# Design review: an antibody Fv against an HTH cro/C1-type domain-containing protein

The site on this HTH cro/C1-type domain-containing protein posed a problem of mixed charge. Its helices and adjoining loops placed arginines among aspartates and a glutamate, with a few leucines and an alanine offering nonpolar surface. A binder had to meet both signs of charge at close spacing while repaying the cost of stripping water from them.

The target sequence was: MSKIIEDIRDDLAALHDAGAVGKVTLREFDSLCPPPVRDLDATDIRRLRESLNFSQPVFALHLHTTASTVRKWEQGQTRPTGPALKLLNLIADKGLQAIL

The starting Fv was: VH: QVQLVQSGAEVKKPGASVKVSCKASGYTFTGGFINWVRQAPGQGLEWMGDIVPLSGITQYDKKFQGRVTMTRDTSISTAYMELSRLRSDDTAVYYCARSRPGDYVGFSMDVWGQGTTVTVSS VL: DIQMTQSPSFLSASVGDRVTITCRASQGISNRLAWYQQKPEKAPKRLIYAADILQSGVPSRFSGSGSGTEFTLTISSLQPEDFATYYCQQTKGDTYTFGQGTKLEIK

Folding the sequences together gives this model.
């Protein structure tokens, strides 16, 4: 699935470089694709959690991680990786319901 | 359509307080943040603080800590900003503005109220 | 606090010109930067967020670039309705500070 989307994106980019499609076409394609996973810093994670009215332990439960891990992210000691980062981005984009 | 509608202009004396309201419509009020930003005549924009409508959690810029109180009433989708012990240099237009988690990181302000002019004069 | 410095503070230009406005942060803010347009006696309007993402409904002649400490707003072909004051804002810190503004006037 993701590989196929990347291949289509690469083909559109090549067509754009050759002058066969415009920048608007690339932007329209990107708007239909899953958004890229964004790096979240300590403040982003804290504000996202606060927007849901969650404690750190409750937030950790929904992210399938520990309260200690969430605390460390919000202190800037560690950063979310892989699956946790994807879940955080999904919650930010679509709300909590997207991971229920 | 998303709207923030603010209360009308206020004239106050030094030492008084002012409370500005910001009524939201066209979106789920508890799904975003409400920021307060002011602008003195001929000056730039100054962020004062924000409130999370779902929880009531606030954060304030240190310049206003101790004088500003931000509240909300979720039953009427309305946020409030109260500034106490007013001084003449508090004369400004006060804006409320929405930010959302879903606008990526940083929570910048996508919808603004029309502004409320507060004049502090003796 | 993270300080934001815009340059220039004042810019005079003609319709059709390419205009750039820069914004510098006192420390790294990655892409946590937005650009706003404000016309006289009106509320600001968000043009760009996350440094380079164009707000829906904003004309494509506006673009943003940069990361870290240096950021640029570009208007590729100035239109009469673009004469306004432009502000950058950082949203990385616990408080969100604005640049001092750039007033863009007709030449």

Nothing was assayed; all structures and effects on binding were a model's predictions. Residues were numbered sequentially along each chain, without an antibody numbering scheme. Each mutant was made from, and compared with, the best design at that point, called the parent.

## Light-chain Y96R

The light-chain Y96R mutant was predicted to be an improved binder and became the parent. In CDR-L3, Tyr96 had only grazed target Arg47, and the new arginine put a positive charge near that same residue. Like charges would ordinarily repel, so the contacts did not explain the gain.

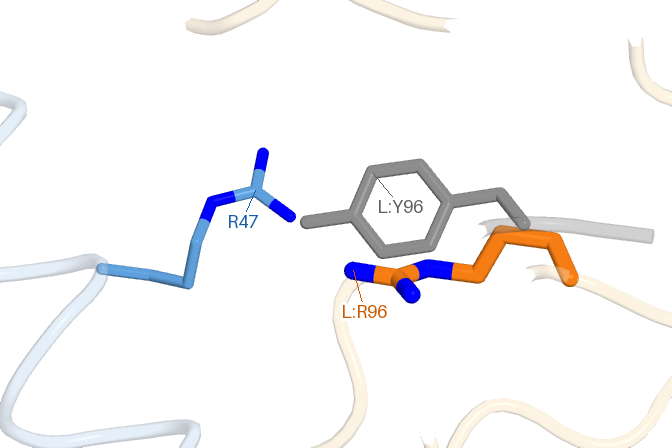
Light-chain Y96R is shown beside target Arg47, with the old side chain gray, the new one orange and the target blue. These views use one predicted model apiece and draw its polar contacts as dashes; the text counts only contacts that most of the models share.

## Heavy-chain Y104F

The heavy-chain Y104F mutant was computed to bind about as strongly as the parent, which was retained. In CDR-H3, Tyr104 had rested against target Pro36 and Arg38. Phenylalanine kept only the Arg38 contact, while the backbone of heavy-chain Gly102 gained a hydrogen bond to that arginine. The tyrosine hydroxyl appeared dispensable.

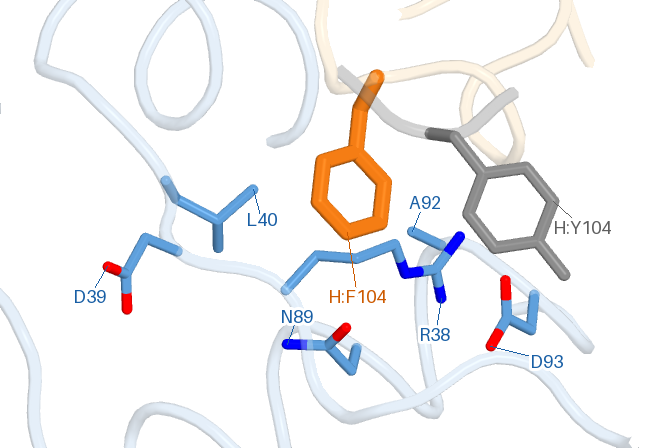
Heavy-chain Y104F is shown near target Arg38, Leu40, Asn89 and Ala92, with the parent laid onto the mutant's pose.

## Heavy-chain S55D/F107H

With heavy-chain S55D/F107H, the complex was predicted to form far less readily. In the parent, Ser55 of CDR-H2 lay against target Asn53, and Phe107 of CDR-H3 covered target Asp44 and Arg47. The mutant could not be placed reliably on the target. A more polar ring may have packed poorly, or the new aspartate may have repelled target Glu50, but the two effects were not separated.

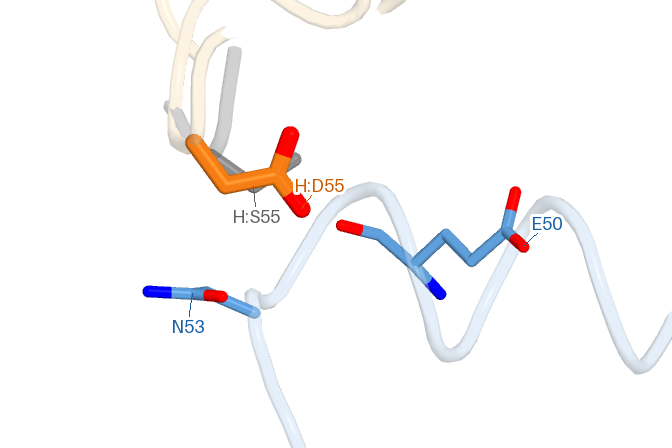
Heavy-chain S55D is overlaid on the parent's pose beside target Glu50 and Asn53.

## Heavy-chain T30H/F33H/F107N

The expected effect of heavy-chain T30H/F33H/F107N on affinity was severely detrimental. In CDR-H1, Thr30 had merely brushed target Ser51, whereas Phe33 had pressed against target Arg47 and Ser51. Heavy-chain Phe107 had also flanked that arginine. No dependable binding geometry emerged. Removing both phenyl rings around one target side chain was a plausible cause, although no single mutation could be blamed.

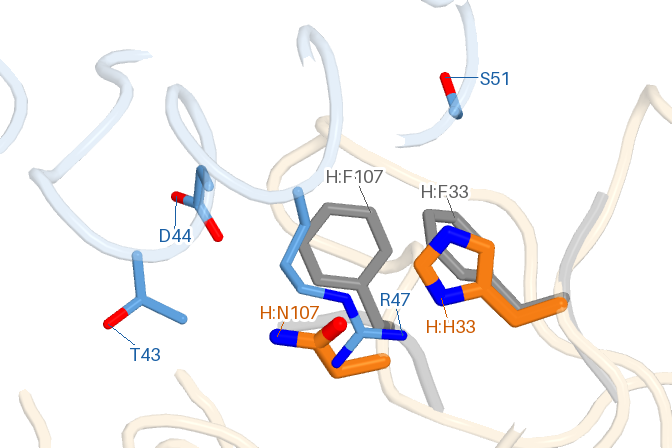
Heavy-chain F33H/F107N is overlaid on the parent's pose with target Thr43, Asp44, Arg47 and Ser51.

## Heavy-chain D50S

Heavy-chain D50S seemed to hurt modelled binding greatly. Asp50 in CDR-H2 had formed a salt bridge with target Arg47, which a short, neutral serine could not replace, and the mutant had no well-defined position on the target. An arginine partly enclosed by aromatic rings probably needed this countercharge.

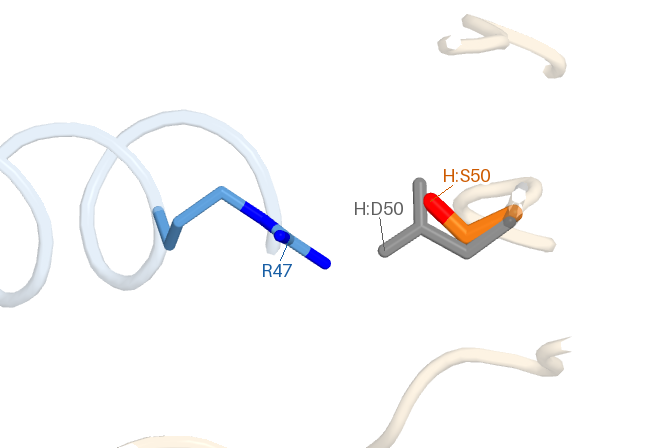
Heavy-chain D50S is superimposed on the parent's pose beside target Arg47.

## Heavy-chain V105L

Heavy-chain V105L was highly unfavorable for predicted binding. Val105 in CDR-H3 had sat against target Asp44, and with leucine the arrangement of the complex became uncertain. Both residues are hydrophobic, so the loss suggested a constraint on shape: leucine reaches farther and lacks the branch next to the backbone that may have steadied the loop.

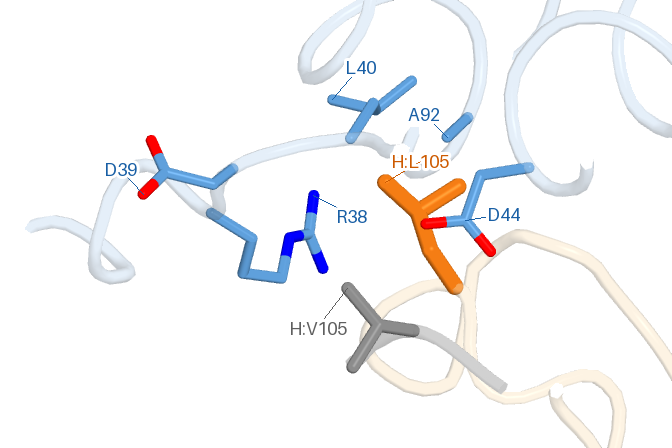
Heavy-chain V105L is shown with target Arg38, Asp39, Leu40, Asp44 and Ala92.

## Heavy-chain V52I

For heavy-chain V52I, the computed verdict was a better binder, and the mutation joined light-chain Y96R in the parent. Val52 in CDR-H2 had contacted target Ser51, while isoleucine reached target Arg47 and Glu50 as well. The extra carbon probably filled space along the helix while preserving valine's β-branched shape.

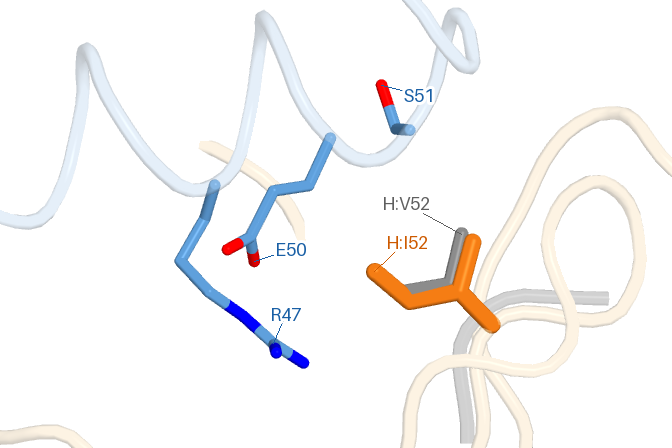
Heavy-chain V52I is shown against target Arg47, Glu50 and Ser51.

## Light-chain R32T

The light-chain R32T mutant was predicted to bind far less strongly than the parent. Arg32 in CDR-L1 had made a hydrogen bond to the backbone of target Asp39 and a salt bridge with target Asp44. Threonine had neither the charge nor the reach for this double role, which likely explained why no credible complex was obtained.

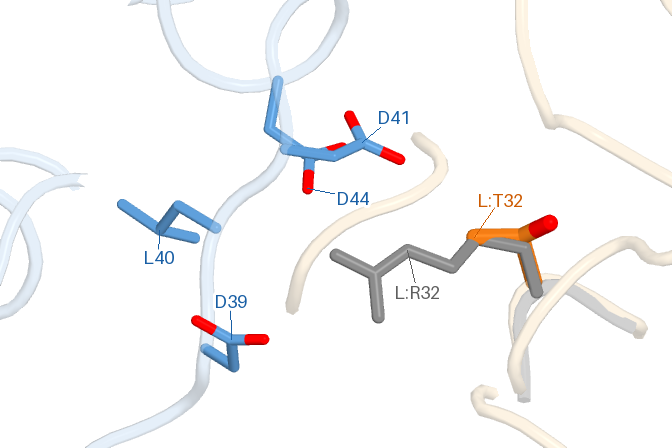
Light-chain R32T is overlaid on the parent's pose near target Asp39, Leu40, Asp41 and Asp44.

## Heavy-chain I52Q/Q59W/V105R

Upon heavy-chain I52Q/Q59W/V105R, the modelled complex formed much less readily. Heavy-chain Ile52 had lain across target Arg47, Glu50 and Ser51, and heavy-chain Val105 against target Asp44 and Leu48. Gln59 in CDR-H2 had scarcely reached target Arg46 and Arg47. The new contacts could not be trusted. Longer polar side chains at two compact nonpolar positions may have spoiled the fit, as may the bulky tryptophan.

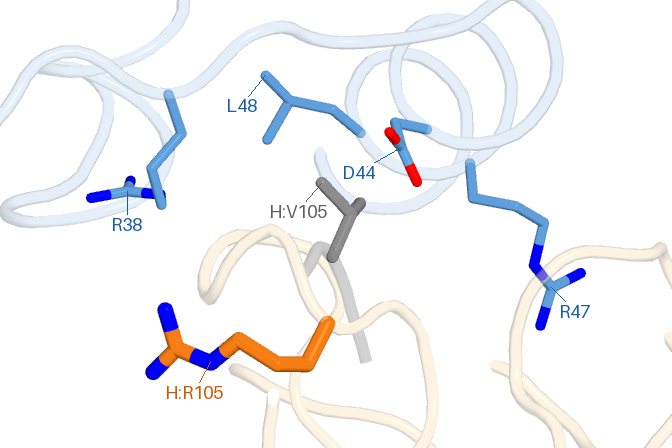
Heavy-chain V105R is superimposed on the parent's pose among target Arg38, Asp44, Arg47 and Leu48.

## Heavy-chain L54Y

Heavy-chain L54Y had a detrimental effect on computed affinity. Leu54 in CDR-H2 had met target Leu52 and Asn53, where a helix gave way to a loop, and tyrosine met the same pair. The contacts therefore left the loss unexplained, though a rigid ring may have fitted this edge less well.

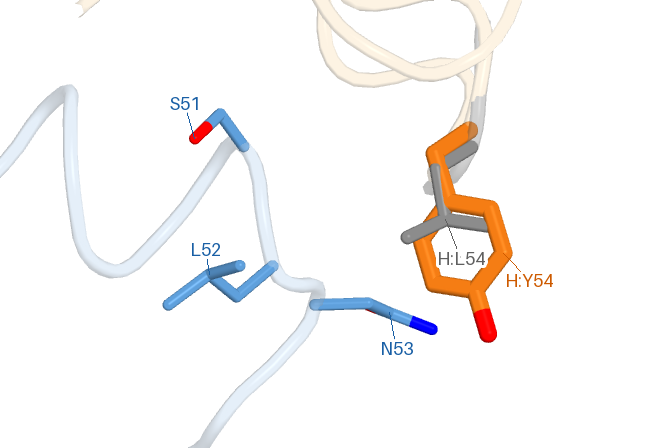
Heavy-chain L54Y is shown beside target Ser51, Leu52 and Asn53.

## Heavy-chain L54E/S55T/Q59V

Heavy-chain L54E/S55T/Q59V appeared to damage predicted binding badly. Within CDR-H2, Glu54 kept target Asn53 but lost target Leu52, Thr55 met target Asn53 as serine had, and Val59 remained marginal. In CDR-H3, Val105 lost target Asp44, while Tyr104 gained contacts with target Leu40 and Ala92 and a hydrogen bond to target Asn89. Trading a leucine–leucine contact for a charged group was a reasonable suspect, but was not tested alone.

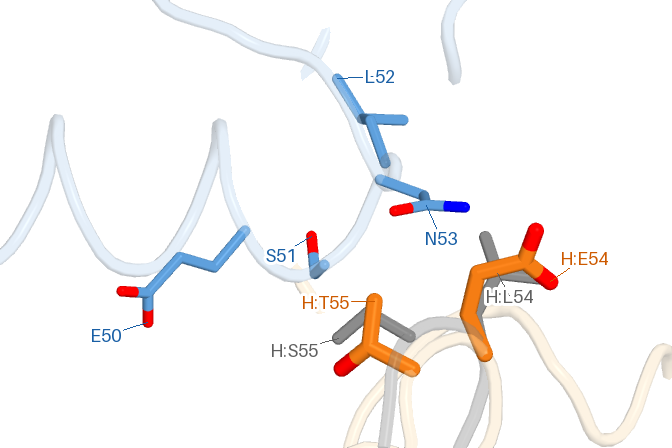
Heavy-chain L54E/S55T is shown with target Glu50, Ser51, Leu52 and Asn53.

## Heavy-chain I52L

Heavy-chain I52L was predicted to be strongly unfavorable for binding. Leucine still touched target Arg47 and Glu50 but lost target Ser51, and heavy-chain Val105 lost target Asp44. Leucine and isoleucine are isomers, so hydrophobic volume was apparently insufficient here. The β-branching shared by valine and isoleucine seemed to matter.

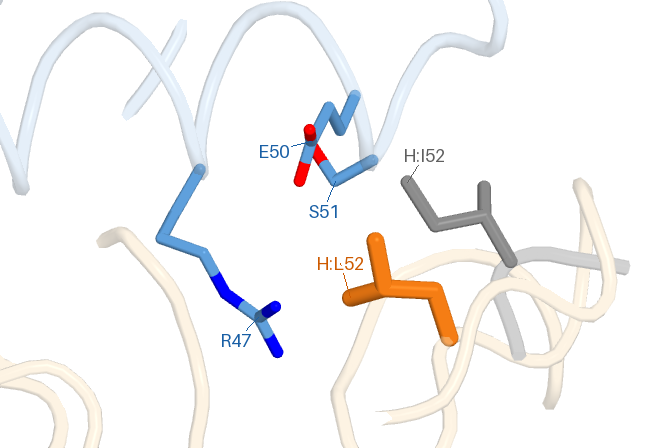
Heavy-chain I52L is shown against target Arg47, Glu50 and Ser51.

## Heavy-chain Y104T

The heavy-chain Y104T mutant was modelled as a roughly equivalent binder and was not carried forward. Threonine exchanged the ring's packing against target Arg38 for a hydrogen bond, and also touched target Ala92. An aromatic residue thus seemed optional. Heavy-chain Val105 again lost target Asp44, suggesting that this loss alone had not caused the preceding setbacks.

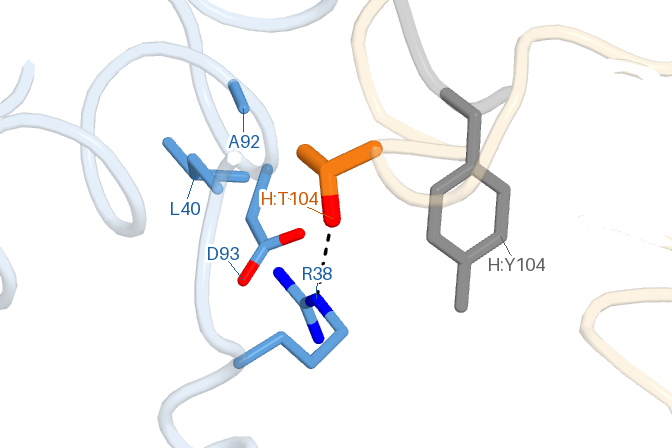
Heavy-chain Y104T is shown among target Arg38, Leu40, Ala92 and Asp93.

## Heavy-chain P101L / light-chain R32Y

The mutant combining heavy-chain P101L and light-chain R32Y was expected to bind much more weakly than the parent. Pro101 in CDR-H3 had rested on target Ala92, and light-chain Arg32 had held target Asp39 and Asp44. No reliable pose was found. As with light-chain R32T, the salt-bridging charge was removed, which may have sufficed; the leucine's share remained unknown.

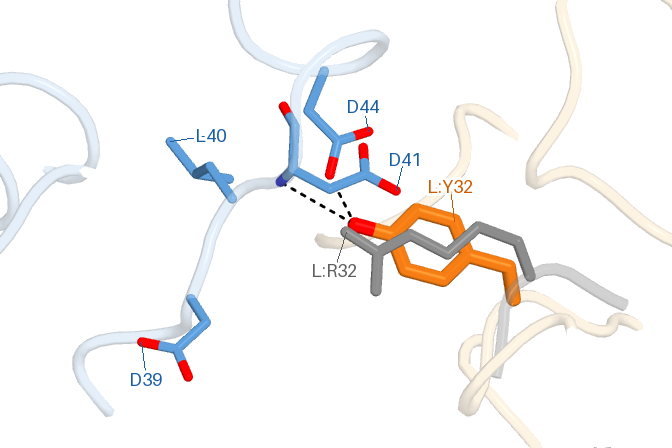
Light-chain R32Y is shown near target Asp39, Leu40, Asp41 and Asp44.

## Heavy-chain I52E/Y104F/V105Y

With heavy-chain I52E/Y104F/V105Y, the complex was computed to assemble far less readily. Its geometry was too uncertain to assign contacts. Heavy-chain Y104F had been neutral in an earlier parent, so suspicion fell on the other two mutations. One put an acid where isoleucine had touched target Glu50, and the other put a large ring where valine had fitted against target Asp44 and Leu48.

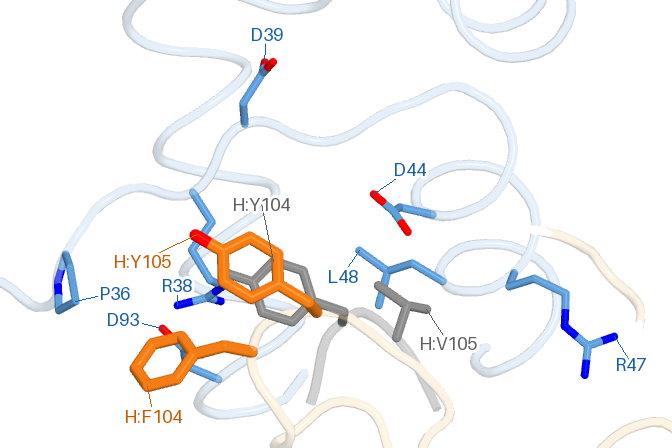
Heavy-chain Y104F/V105Y is overlaid on the parent's pose, with target residues including Arg38, Asp44, Arg47 and Leu48.

## Heavy-chain I57K/G102K

The predicted effect of heavy-chain I57K/G102K on affinity was beneficial, and both mutations entered the parent. Lys57 in CDR-H2 preserved isoleucine's packing against target Glu50 and added a salt bridge to it, despite lying near target Arg46. Lys102 in CDR-H3 kept glycine's main-chain hydrogen bond with the backbone of target Ala92 and added contact with target Asp93. Both lysines thus met acidic residues, a plausible source of the gain, though neither was isolated.

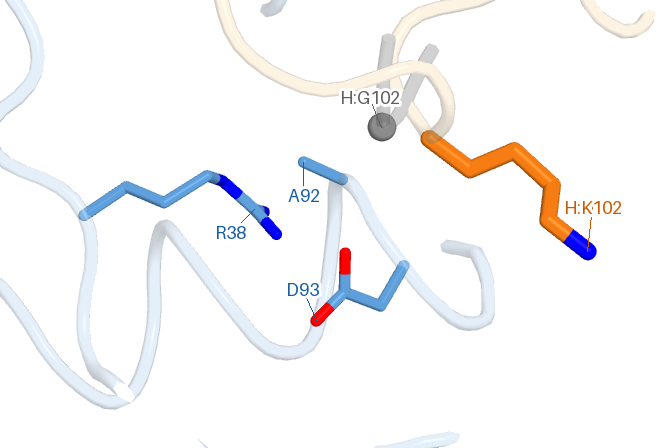
Heavy-chain G102K is shown with target Arg38, Ala92 and Asp93.

## Heavy-chain I52N

Heavy-chain I52N seemed to hurt computed binding severely. In this parent, isoleucine lay against target Glu50. Asparagine instead made a hydrogen bond to that residue's backbone, and heavy-chain Lys57 lost its packing against the same glutamate. The new bond probably could not repay the lost nonpolar contact and the cost of desolvating an amide.

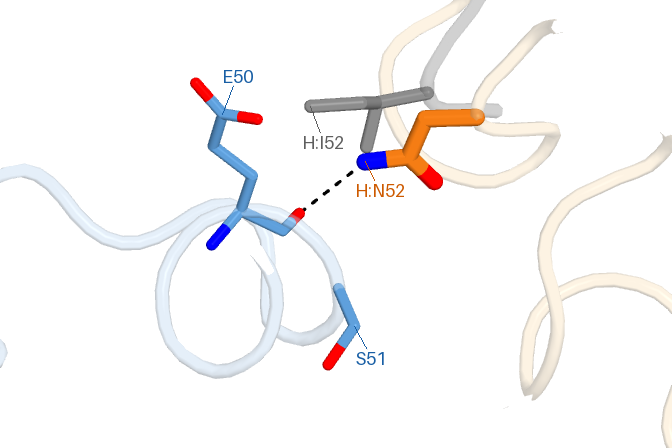
Heavy-chain I52N is shown beside target Glu50 and Ser51.

## Heavy-chain P101I/Y104F/D110N

Heavy-chain P101I/Y104F/D110N, all in CDR-H3, was favorable for predicted binding and was kept. Where tyrosine had contacted only target Arg38, heavy-chain Phe104 also reached target Leu40, Asn89 and Ala92. Heavy-chain Ile101 retained proline's contact with target Ala92 but not Leu48, and heavy-chain position 110 had no persistent target contact before or after.

Elsewhere, target Arg38 gained a hydrogen bond with the backbone of heavy-chain Lys102 and a contact with heavy-chain Val105. Heavy-chain Phe107 reached target Leu48, and heavy-chain Lys57 no longer lay close to target Arg46. Heavy-chain Ser55 and Lys102 lost target Asn53 and Asp93, respectively. The loop appeared to have settled differently as a whole, and no one mutation could take the credit.

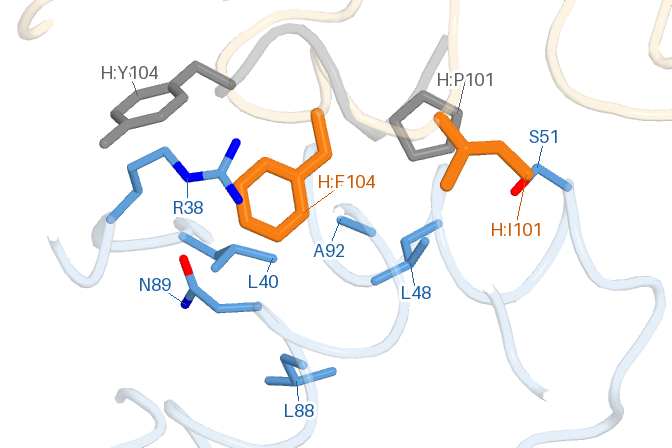
Heavy-chain P101I/Y104F is shown near target Arg38, Leu40, Leu48, Asn89 and Ala92, with the parent laid onto the mutant's pose.

## The resulting design and what the target favored

The best design combined heavy-chain V52I/I57K/P101I/G102K/Y104F/D110N with light-chain Y96R. It was predicted to bind far better than the starting Fv, and its interface was modelled with confidence.

Its sequence was: VH: QVQLVQSGAEVKKPGASVKVSCKASGYTFTGGFINWVRQAPGQGLEWMGDIIPLSGKTQYDKKFQGRVTMTRDTSISTAYMELSRLRSDDTAVYYCARSRIKDFVGFSMNVWGQGTTVTVSS VL: DIQMTQSPSFLSASVGDRVTITCRASQGISNRLAWYQQKPEKAPKRLIYAADILQSGVPSRFSGSGSGTEFTLTISSLQPEDFATYYCQQTKGDTRTFGQGTKLEIK

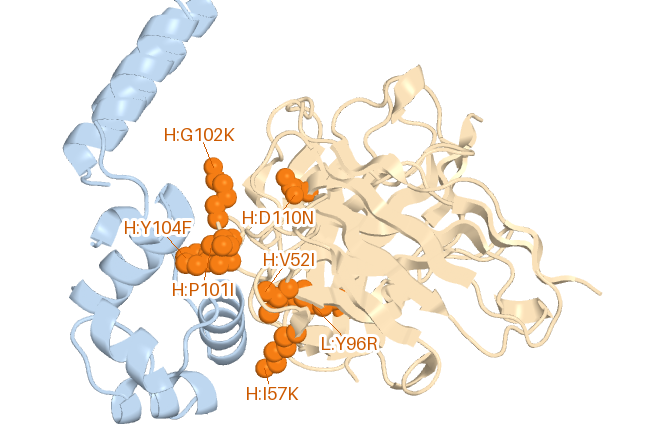
The whole final complex is shown with the target pale blue, the binder pale orange and the side chains that differ from the start as orange spheres.

The predictions favored a binder that answered the target's charges locally. Heavy-chain Asp50 paired with target Arg47, and light-chain Arg32 with target Asp41, Asp44 and the Asp39 backbone; replacing either alone with a small neutral residue was very costly. Further salt bridges joined heavy-chain Lys57 to target Glu50, light-chain Lys92 to target Asp41, and light-chain Asp94 to target Arg46, although none was tested individually. Arginine was preferred to tyrosine at light-chain position 96 for reasons the contacts did not reveal.

Around those charges, the predictions favored closely fitted nonpolar side chains. On the heavy chain, that meant a β-branched residue at 52, preferably isoleucine, with leucine at 54 and valine at 105. Heavy-chain Phe33 and Phe107, flanking target Arg47, also appeared worth preserving, on the evidence of combined mutations only. Heavy-chain position 104 was more permissive, accepting tyrosine, phenylalanine or threonine beside target Arg38.

The predictions argued against polar residues at heavy-chain 52, larger ones at heavy-chain 105, tyrosine and possibly glutamate at heavy-chain 54, and removal of the anchoring charges. Even conservative substitutions called for care, since leucine at either heavy-chain 52 or 105 sharply reduced expected binding.